# Side chain by side chain: a minibinder for IF-3

The surface this minibinder covers on translation initiation factor IF-3, from the Patescibacteria group, is a patchwork of strands, loops and helix, where hydrophobic side chains lie among charged and polar ones.

Target sequence: MRISHKKRKPEPKKIFFRNEGISAPEILVLDSAGANVGVLKTGEAIRRAREEELDLVLINPKSTPPVAKIMDFGQFRYQQEKEERIKQAHQHETEVKGVRLSLRIGPHDMDIRKIQAIKFLNDGDKVKIEIILRGRETQQKPAAREVVSKFTQMVDADLPVRLDQPVEVQFNKVTAIIAKK

Starting binder, 92 residues in four helices: SMRELGRQAHDIGNEALRVMEAKIRRMRENARSGEERRELRDLESQYERTRELTRRLEALLADPNASDPEIGNAIARLWVNMYMNGLDYLRQ

The two are predicted to dock like this:
């Protein structure tokens, strides 16, 4: 398990076995378009990749037979990095502020959270309403859904909202996302 | 067939999600430091990406008109994502 995430230190890059680095004698090949070519001898698959000036990249070494895809590996890595940058930039543009409730939240604390949520919504942010269930509370998901729904209704009464994400249960977390209408 | 390969990849994707769910649940209960909360956020991000890719593959498998290239590319994206997140040890 990784103990820390250090923003300025690069993580070790994963190694993708490619071309002559593939030790399996036979592999299931996906062509450059993604179509299934079937099982080929590895040497033949490498030759096919080279004819297109591409790489044979092992994408599932654990299957029987292993699965490889013909692709431009350099562009593949670039595309993965680009998609990660776009997703991170999109998350930064779309600010979602968390408002945490508890399963047994009282009316006074509920009202304080409502005022906080309305401030975030009026600032142009979305609000993520969440309850984290702990210990025996994990058995009370229906009650947690009701708390989230009630809070949404209380906010909507003072500032009309829409559900950007309906109430969702993700094992020990109950969430919804609301946005100003 | 491509669809059989897709079902295998989908099953492994769901197993990866289950493993990450267990880790996320424990960290949500126990993370207190800023560093621990950052690690939790990273794991939650990895979970959501893996879930997105797994659901995309599921949707393609459910669509009788989905082409082999579409399914093949979704499989490749899911498997590469699992390798990048250290989940390549999962067995079929």
């Amino acid at each position: 398990m990784r103990i820390s995430h250090k923003k300025r230190k690069p993580e070790p890059k994963k190694i993708f076995f490619r071309n002559e680095g593939i030790s399996a004698p036979e592999i299931l090949v996906l062509d450059s378009a993604g179509a299934n070519v079937g099982v080929l001898k590895t040497g033949e698959a490498i030759r096919r990749a080279r004819e297109e000036e591409l790489d044979l990249v092992l994408i599932n070494p654990k299957s029987t037979p292993p699965v490889a895809k013909i692709m431009d590996f350099g562009q593949f890595r670039y595309q993965q990095e680009k998609e990660e940058r776009i997703k991170q930039a999109h998350q930064h543009e779309t600010e979602v502020k968390g408002v945490r409730l508890s399963l047994r939240i009282g009316p006074h604390d509920m009202d304080i959270r409502k005022i906080q949520a309305i401030k975030f919504l009026n600032d142009g942010d979305k609000v993520k309403i969440e309850i984290i269930l702990r210990g025996r509370e994990t058995q009370q998901k229906p009650a947690a859904r009701e708390v989230v729904s009630k809070f949404t209704q209380m906010v909507d009464a003072d500032l009309p909202v829409r559900l950007d994400q309906p109430v969702e249960v993700q094992f020990n977390k109950v969430t919804a996302i609301i946005a100003k209408k | 067939s491509m669809r059989e390969l897709g079902r295998q990849a989908h099953d492994i994707g769901n197993e990866a999600l289950r493993v990450m769910e267990a880790k996320i649940r424990r960290m949500r209960e126990n993370a207190r430091s800023g560093e621990e909360r950052r690690e939790l956020r990273d794991l939650e991000s990895q979970y959501e990406r893996t879930r997105e890719l797994t659901r995309r593959l599921e949707a393609l498998l459910a669509d009788p008109n989905a082409s082999d290239p579409e399914i093949g590319n979704a499989i490749a994206r899911l498997w590469v994502n699992m390798y990048m997140n250290g989940l390549d040890y999962l067995r079929q």

Every structure and outcome here comes from prediction, and none has been measured. Each candidate makes substitutions in the running best binder, initially this starting design, and is compared with it.

## Candidate 1: R25I

R25, in the binder's first helix, has no consistent contact with the target. Replacing it with isoleucine is predicted to be damaging, so the starting design stays. The candidate cannot be placed reliably on IF-3, and contacts offer no explanation.

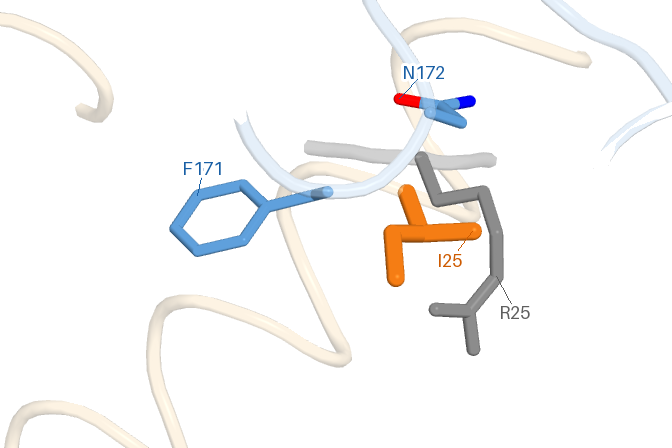
R25I near target F171 and N172, with the old side chain gray, the new one orange and target residues blue. These views use one predicted model apiece and draw its polar contacts as dashes; the text goes by what most predictions agree on, which may be fewer bonds.

## Candidate 2: P69D and M84R

Both substitutions put charges into helix 3, where P69 rests against target G34 and M84 against target K14 and F16. The pair scores far below the running best and is dropped. No dependable bound arrangement emerges. Burying a charge is costly, which could matter at either site.

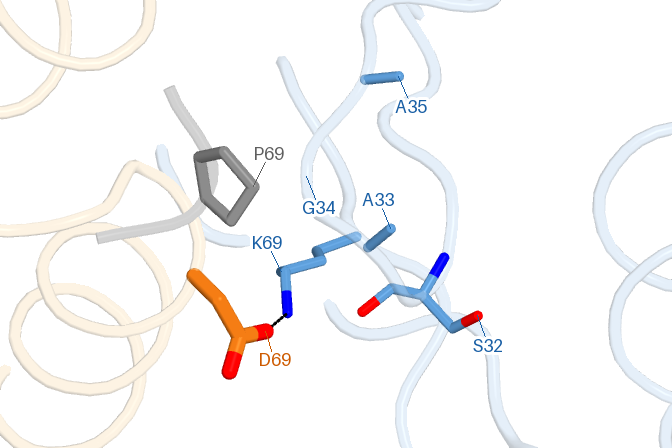
P69D with target S32, A33, G34, A35 and K69.

## Candidate 3: V80M

Methionine replaces V80, a helix 3 residue touching target F16, I59 and F76. This is predicted to be strongly advantageous, and the candidate becomes the running best.

M80 keeps those partners and also reaches target M71. The binder resettles, losing the salt bridge from its R49 to target E83. A long, flexible side chain probably fills this hydrophobic hollow more fully than short, branched valine does.

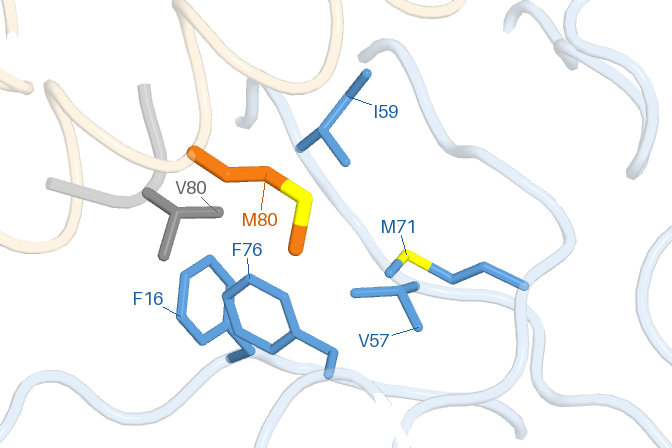
V80M among target F16, V57, I59, M71 and F76.

## Candidate 4: Y89M

In helix 4, Y89 only grazes target K62. With methionine there, the candidate scores about level with the running best, which stands. The binder moves and M89 forms a backbone hydrogen bond with K62, but this peripheral contact seems to add little.

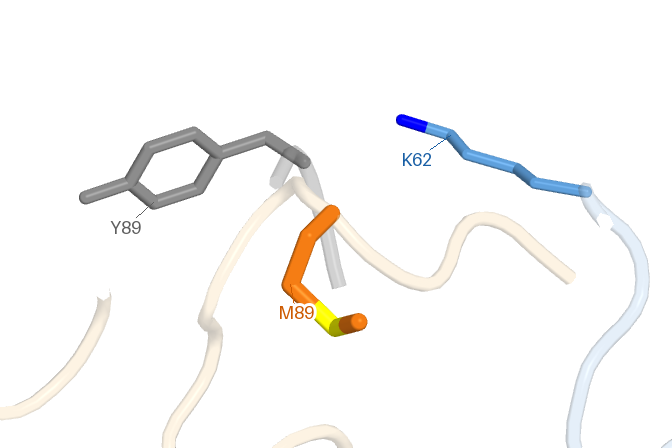
Y89M beside target K62, with the old binder overlaid on the new pose.

## Candidate 5: W79T

W79 in helix 3 lies against target I59, N60 and V67. Exchanging it for threonine is predicted to be severely damaging, and tryptophan stays.

T79 touches I59 and hydrogen-bonds to its backbone, but misses N60 and V67. The repositioned binder gains contacts through Q8, I12 and E52, while its M2 leaves target A35 and N36 and its L5 leaves target L28. The new interactions apparently cannot replace the broad indole ring and the packing lost with it.

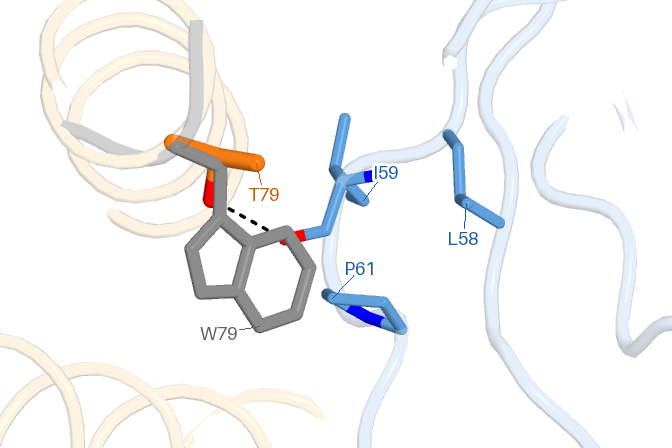
W79T with target L58, I59 and P61, the old binder overlaid on the new pose.

## Candidate 6: I12E and M84W

I12 in helix 1 has no regular partner, while M84 in helix 3 now meets target F16, F76 and Q80. With glutamate and tryptophan in their places, the candidate scores above the running best, and both substitutions carry forward.

E12 hydrogen-bonds to target N60, and W84 lies against target P12, K14 and F16. As the binder adjusts, its Y83 trades target K14 and I15 for N60 and K62. The hydrogen bond, the larger ring or both could be responsible.

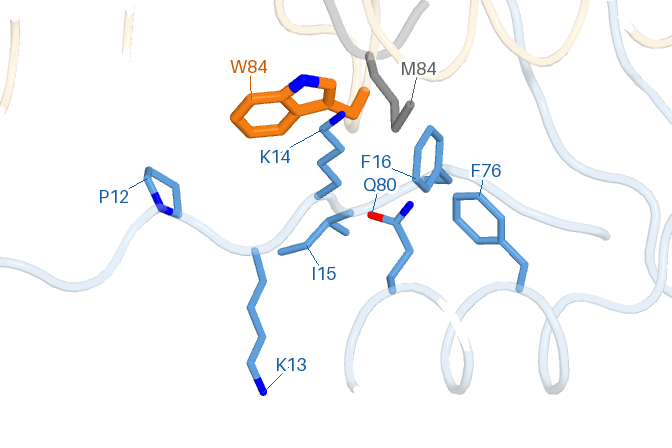
M84W with target residues including P12, K14, F16, F76 and Q80.

## Candidate 7: E48D

E48 in helix 2 hydrogen-bonds to target Q170. Shortening it to aspartate is predicted to be tolerated, with no gain, so E48 remains. D48 has no lasting contact, suggesting that the bond is worth little, as is common where water can take a partner's place.

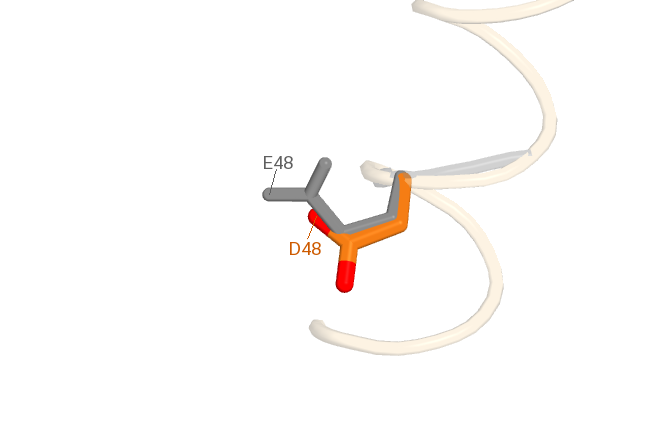
E48D, with the old binder overlaid on the new pose and no target residue close enough to draw.

## Candidate 8: P69R and W84Y

In helix 3, arginine replaces P69, which brushes target A33, G34 and A35, and tyrosine replaces W84, which contacts target P12, K14 and F16. The result scores below the running best and is set aside.

R69 touches target A33. Y84 meets target I15, F16 and L58 and hydrogen-bonds to the backbones of F17 and L58. However, binder E12 and N73 lose their hydrogen bonds to target N60 and A33. Those losses may outweigh the gains, though neither substitution can be blamed alone.

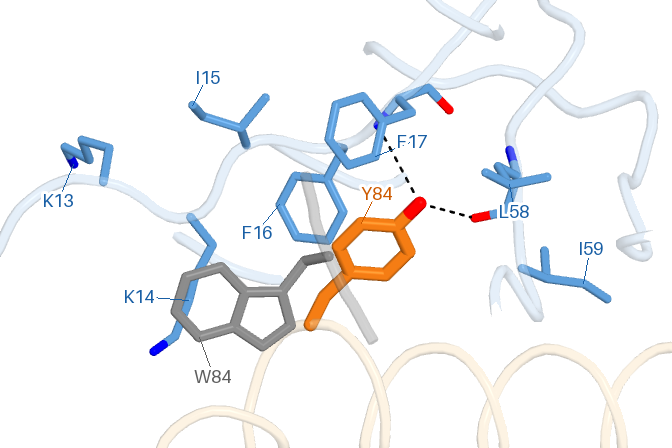
W84Y with target residues including I15, F16, F17 and L58.

## Candidate 9: Y83M

Y83, also in helix 3, sits along the target loop of N60, P61 and K62. Methionine here is predicted to be advantageous and joins the running best.

M83 keeps P61 and reaches target F16 and I59, which binder M80 also touches. The binder resettles, bringing its L5, P69 and M80 against target V67, A35 and F73, respectively. A flexible, nonpolar chain likely fits this patch better than tyrosine's rigid ring.

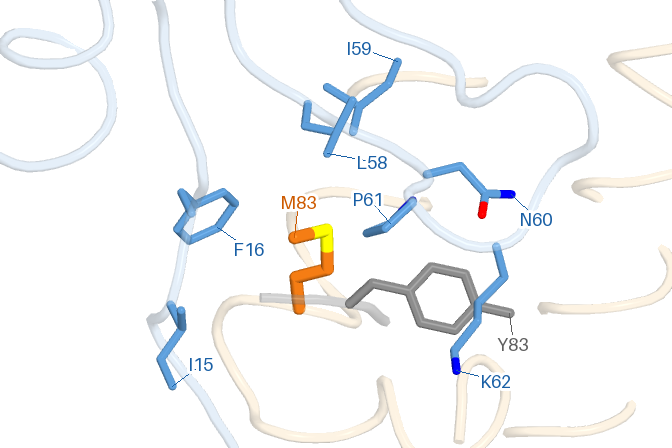
Y83M with target residues including F16, I59, N60, P61 and K62.

## Candidate 10: Y89E

Y89 in helix 4 now has no persistent target contact. Glutamate in its place scores about the same, leaving the running best unchanged. E89 finds no partner either, so the charge probably stays in solvent.

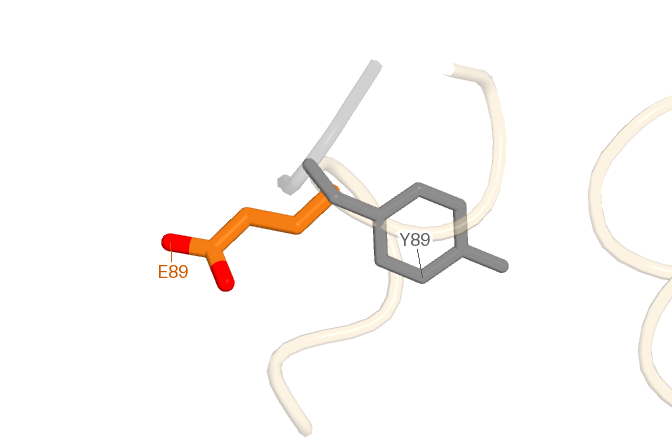
Y89E, with no target residue near enough to draw.

## Candidate 11: L5P and Y47F

L5 in helix 1 contacts target L28 and V67, and Y47 in helix 2 contacts target F171. Changing them to proline and phenylalanine is predicted to be highly damaging, and neither is kept.

P5 only skims target L28, N60 and V67, and F47 loses F171. The binder slips, gaining some contacts but losing others, including hydrogen bonds to target S63 and K69. Proline, which disrupts helices and lacks leucine's reach, is a plausible culprit, but Y47F may contribute.

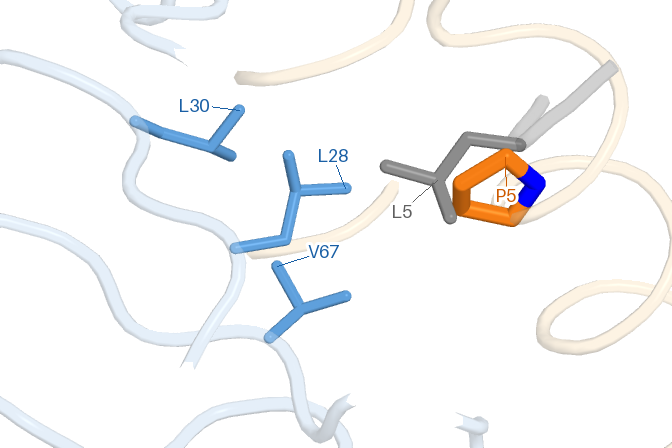
L5P beside target L28, L30 and V67.

## Candidate 12: E29R and E48D

E29 in helix 1 touches target R134 and shares a backbone hydrogen bond with it, while E48 in helix 2 bonds to target Q170. Arginine and aspartate at these positions are predicted to be tolerated, without displacing the running best.

Both lose their contacts, and the binder moves so that its S45 hydrogen-bonds to target K87. The lost interactions may be minor, or offset by the new one.

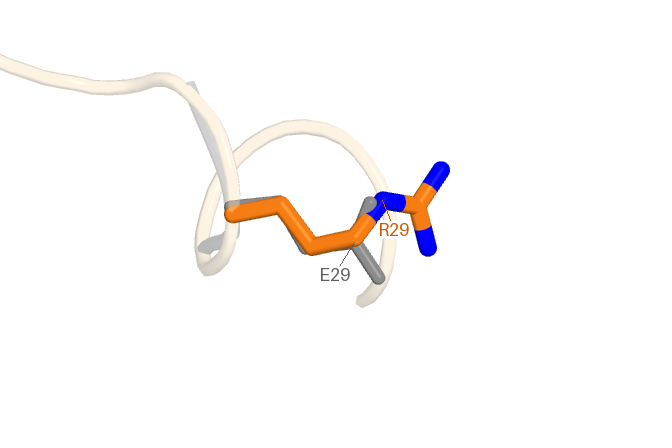
E29R, with the old binder superimposed on the new pose and no target residue in drawing range.

## Candidate 13: N85S

Serine replaces N85, a helix 3 residue without a stable target partner. The candidate scores roughly even with the running best and is not adopted. Although the binder's placement changes, S85 is also unengaged, which likely explains the indifference.

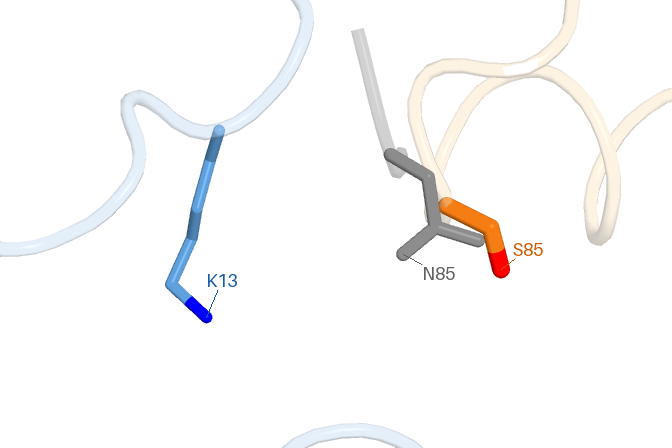
N85S with target K13.

## Candidate 14: E44Y

E44 in helix 2 forms a salt bridge with target K173. A tyrosine there is predicted to be tolerated, and the running best holds. The binder repositions and Y44 makes no sustained contact, so the salt bridge appears dispensable.

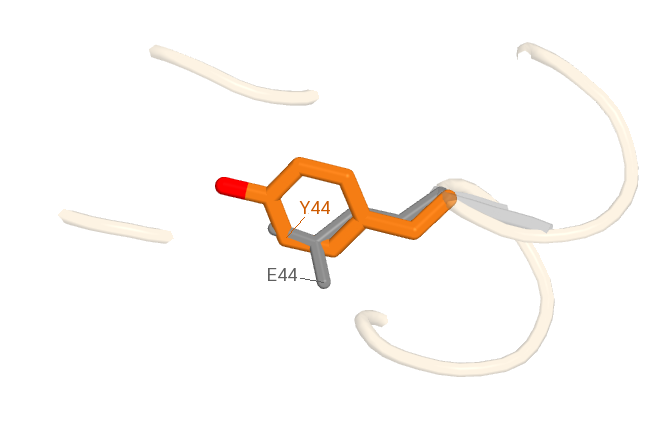
E44Y, with the old binder overlaid on the new pose and no target residue close enough to show.

## Candidate 15: A76L and N85M

In helix 3, leucine replaces A76, which nestles against target K69, and methionine replaces the unengaged N85. This candidate scores far below the running best and is discarded.

L76 reaches target I59 as well as K69, but binder P69 loses target A35, and binder N73 loses its hydrogen bonds to target A33 and K69. Leucine may wedge this end of the helix away. M85 has no regular contact, though its role cannot be excluded.

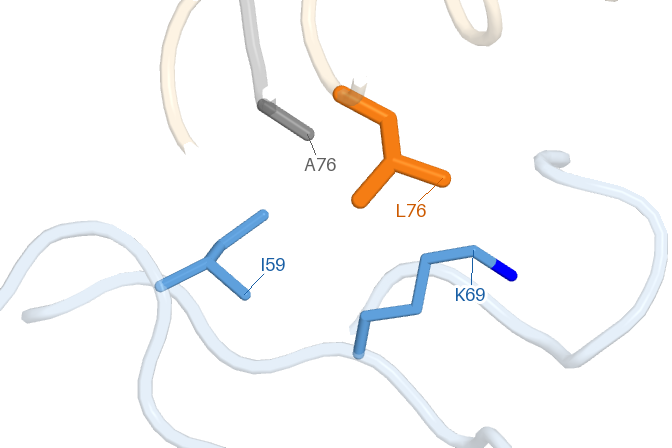
A76L with target I59 and K69.

## Candidate 16: D88E

D88 in helix 4 makes no consistent target contact. Lengthening it to glutamate is predicted to be tolerated, and the running best is retained. E88 remains free, and a new hydrogen bond from binder S45 to target K87 seems to bring little.

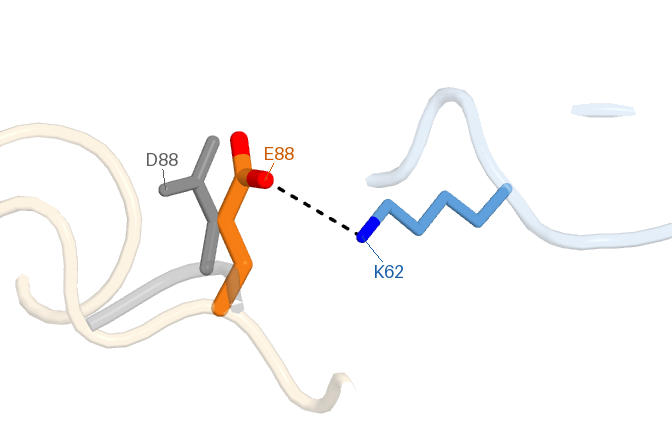
D88E near target K62, with the old binder superimposed on the new pose.

## The resulting design

The overall best is candidate 9, carrying I12E, V80M, Y83M and M84W. It scores far above the starting design, and its interface is predicted with confidence.

Final sequence: SMRELGRQAHDEGNEALRVMEAKIRRMRENARSGEERRELRDLESQYERTRELTRRLEALLADPNASDPEIGNAIARLWMNMMWNGLDYLRQ

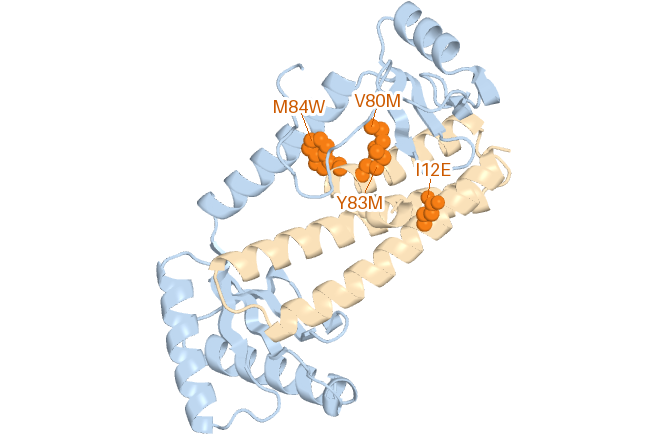
The final complex, with the target pale blue, the binder pale orange and side chains that differ from the start as orange spheres.

## What this target wants from a binder

The predictions favor a hydrophobic face on binder helix 3, covering the target around F16, I59 and F76. The clearest evidence comes from single substitutions: broad tryptophan over threonine at 79, and flexible methionine at 80 and 83. Tryptophan also looks suitable at 84, where it finally spans target K14, F16 and the helix from F76 to E84. It shares its credit with I12E, although E12 has no steady contact in the final model.

Around that core, the predictions favor keeping binder L5 against target L28 and V67, a small A76 against target K69, and P69 and the hydrogen-bonding N73 beside the target's A33 loop. These preferences are inferred from paired substitutions, as are the cautions against proline at 5, bulk at 76 and charge at 69 or 84. Binder R25, which ends up against target N172, is preferred over isoleucine for unclear reasons.

Binder positions 29, 44, 48, 85, 88 and 89 each accept at least one substitution with little predicted effect. Several polar contacts at the rim thus look negotiable, and the trade to avoid is giving up central hydrophobic packing for an extra hydrogen bond or salt bridge.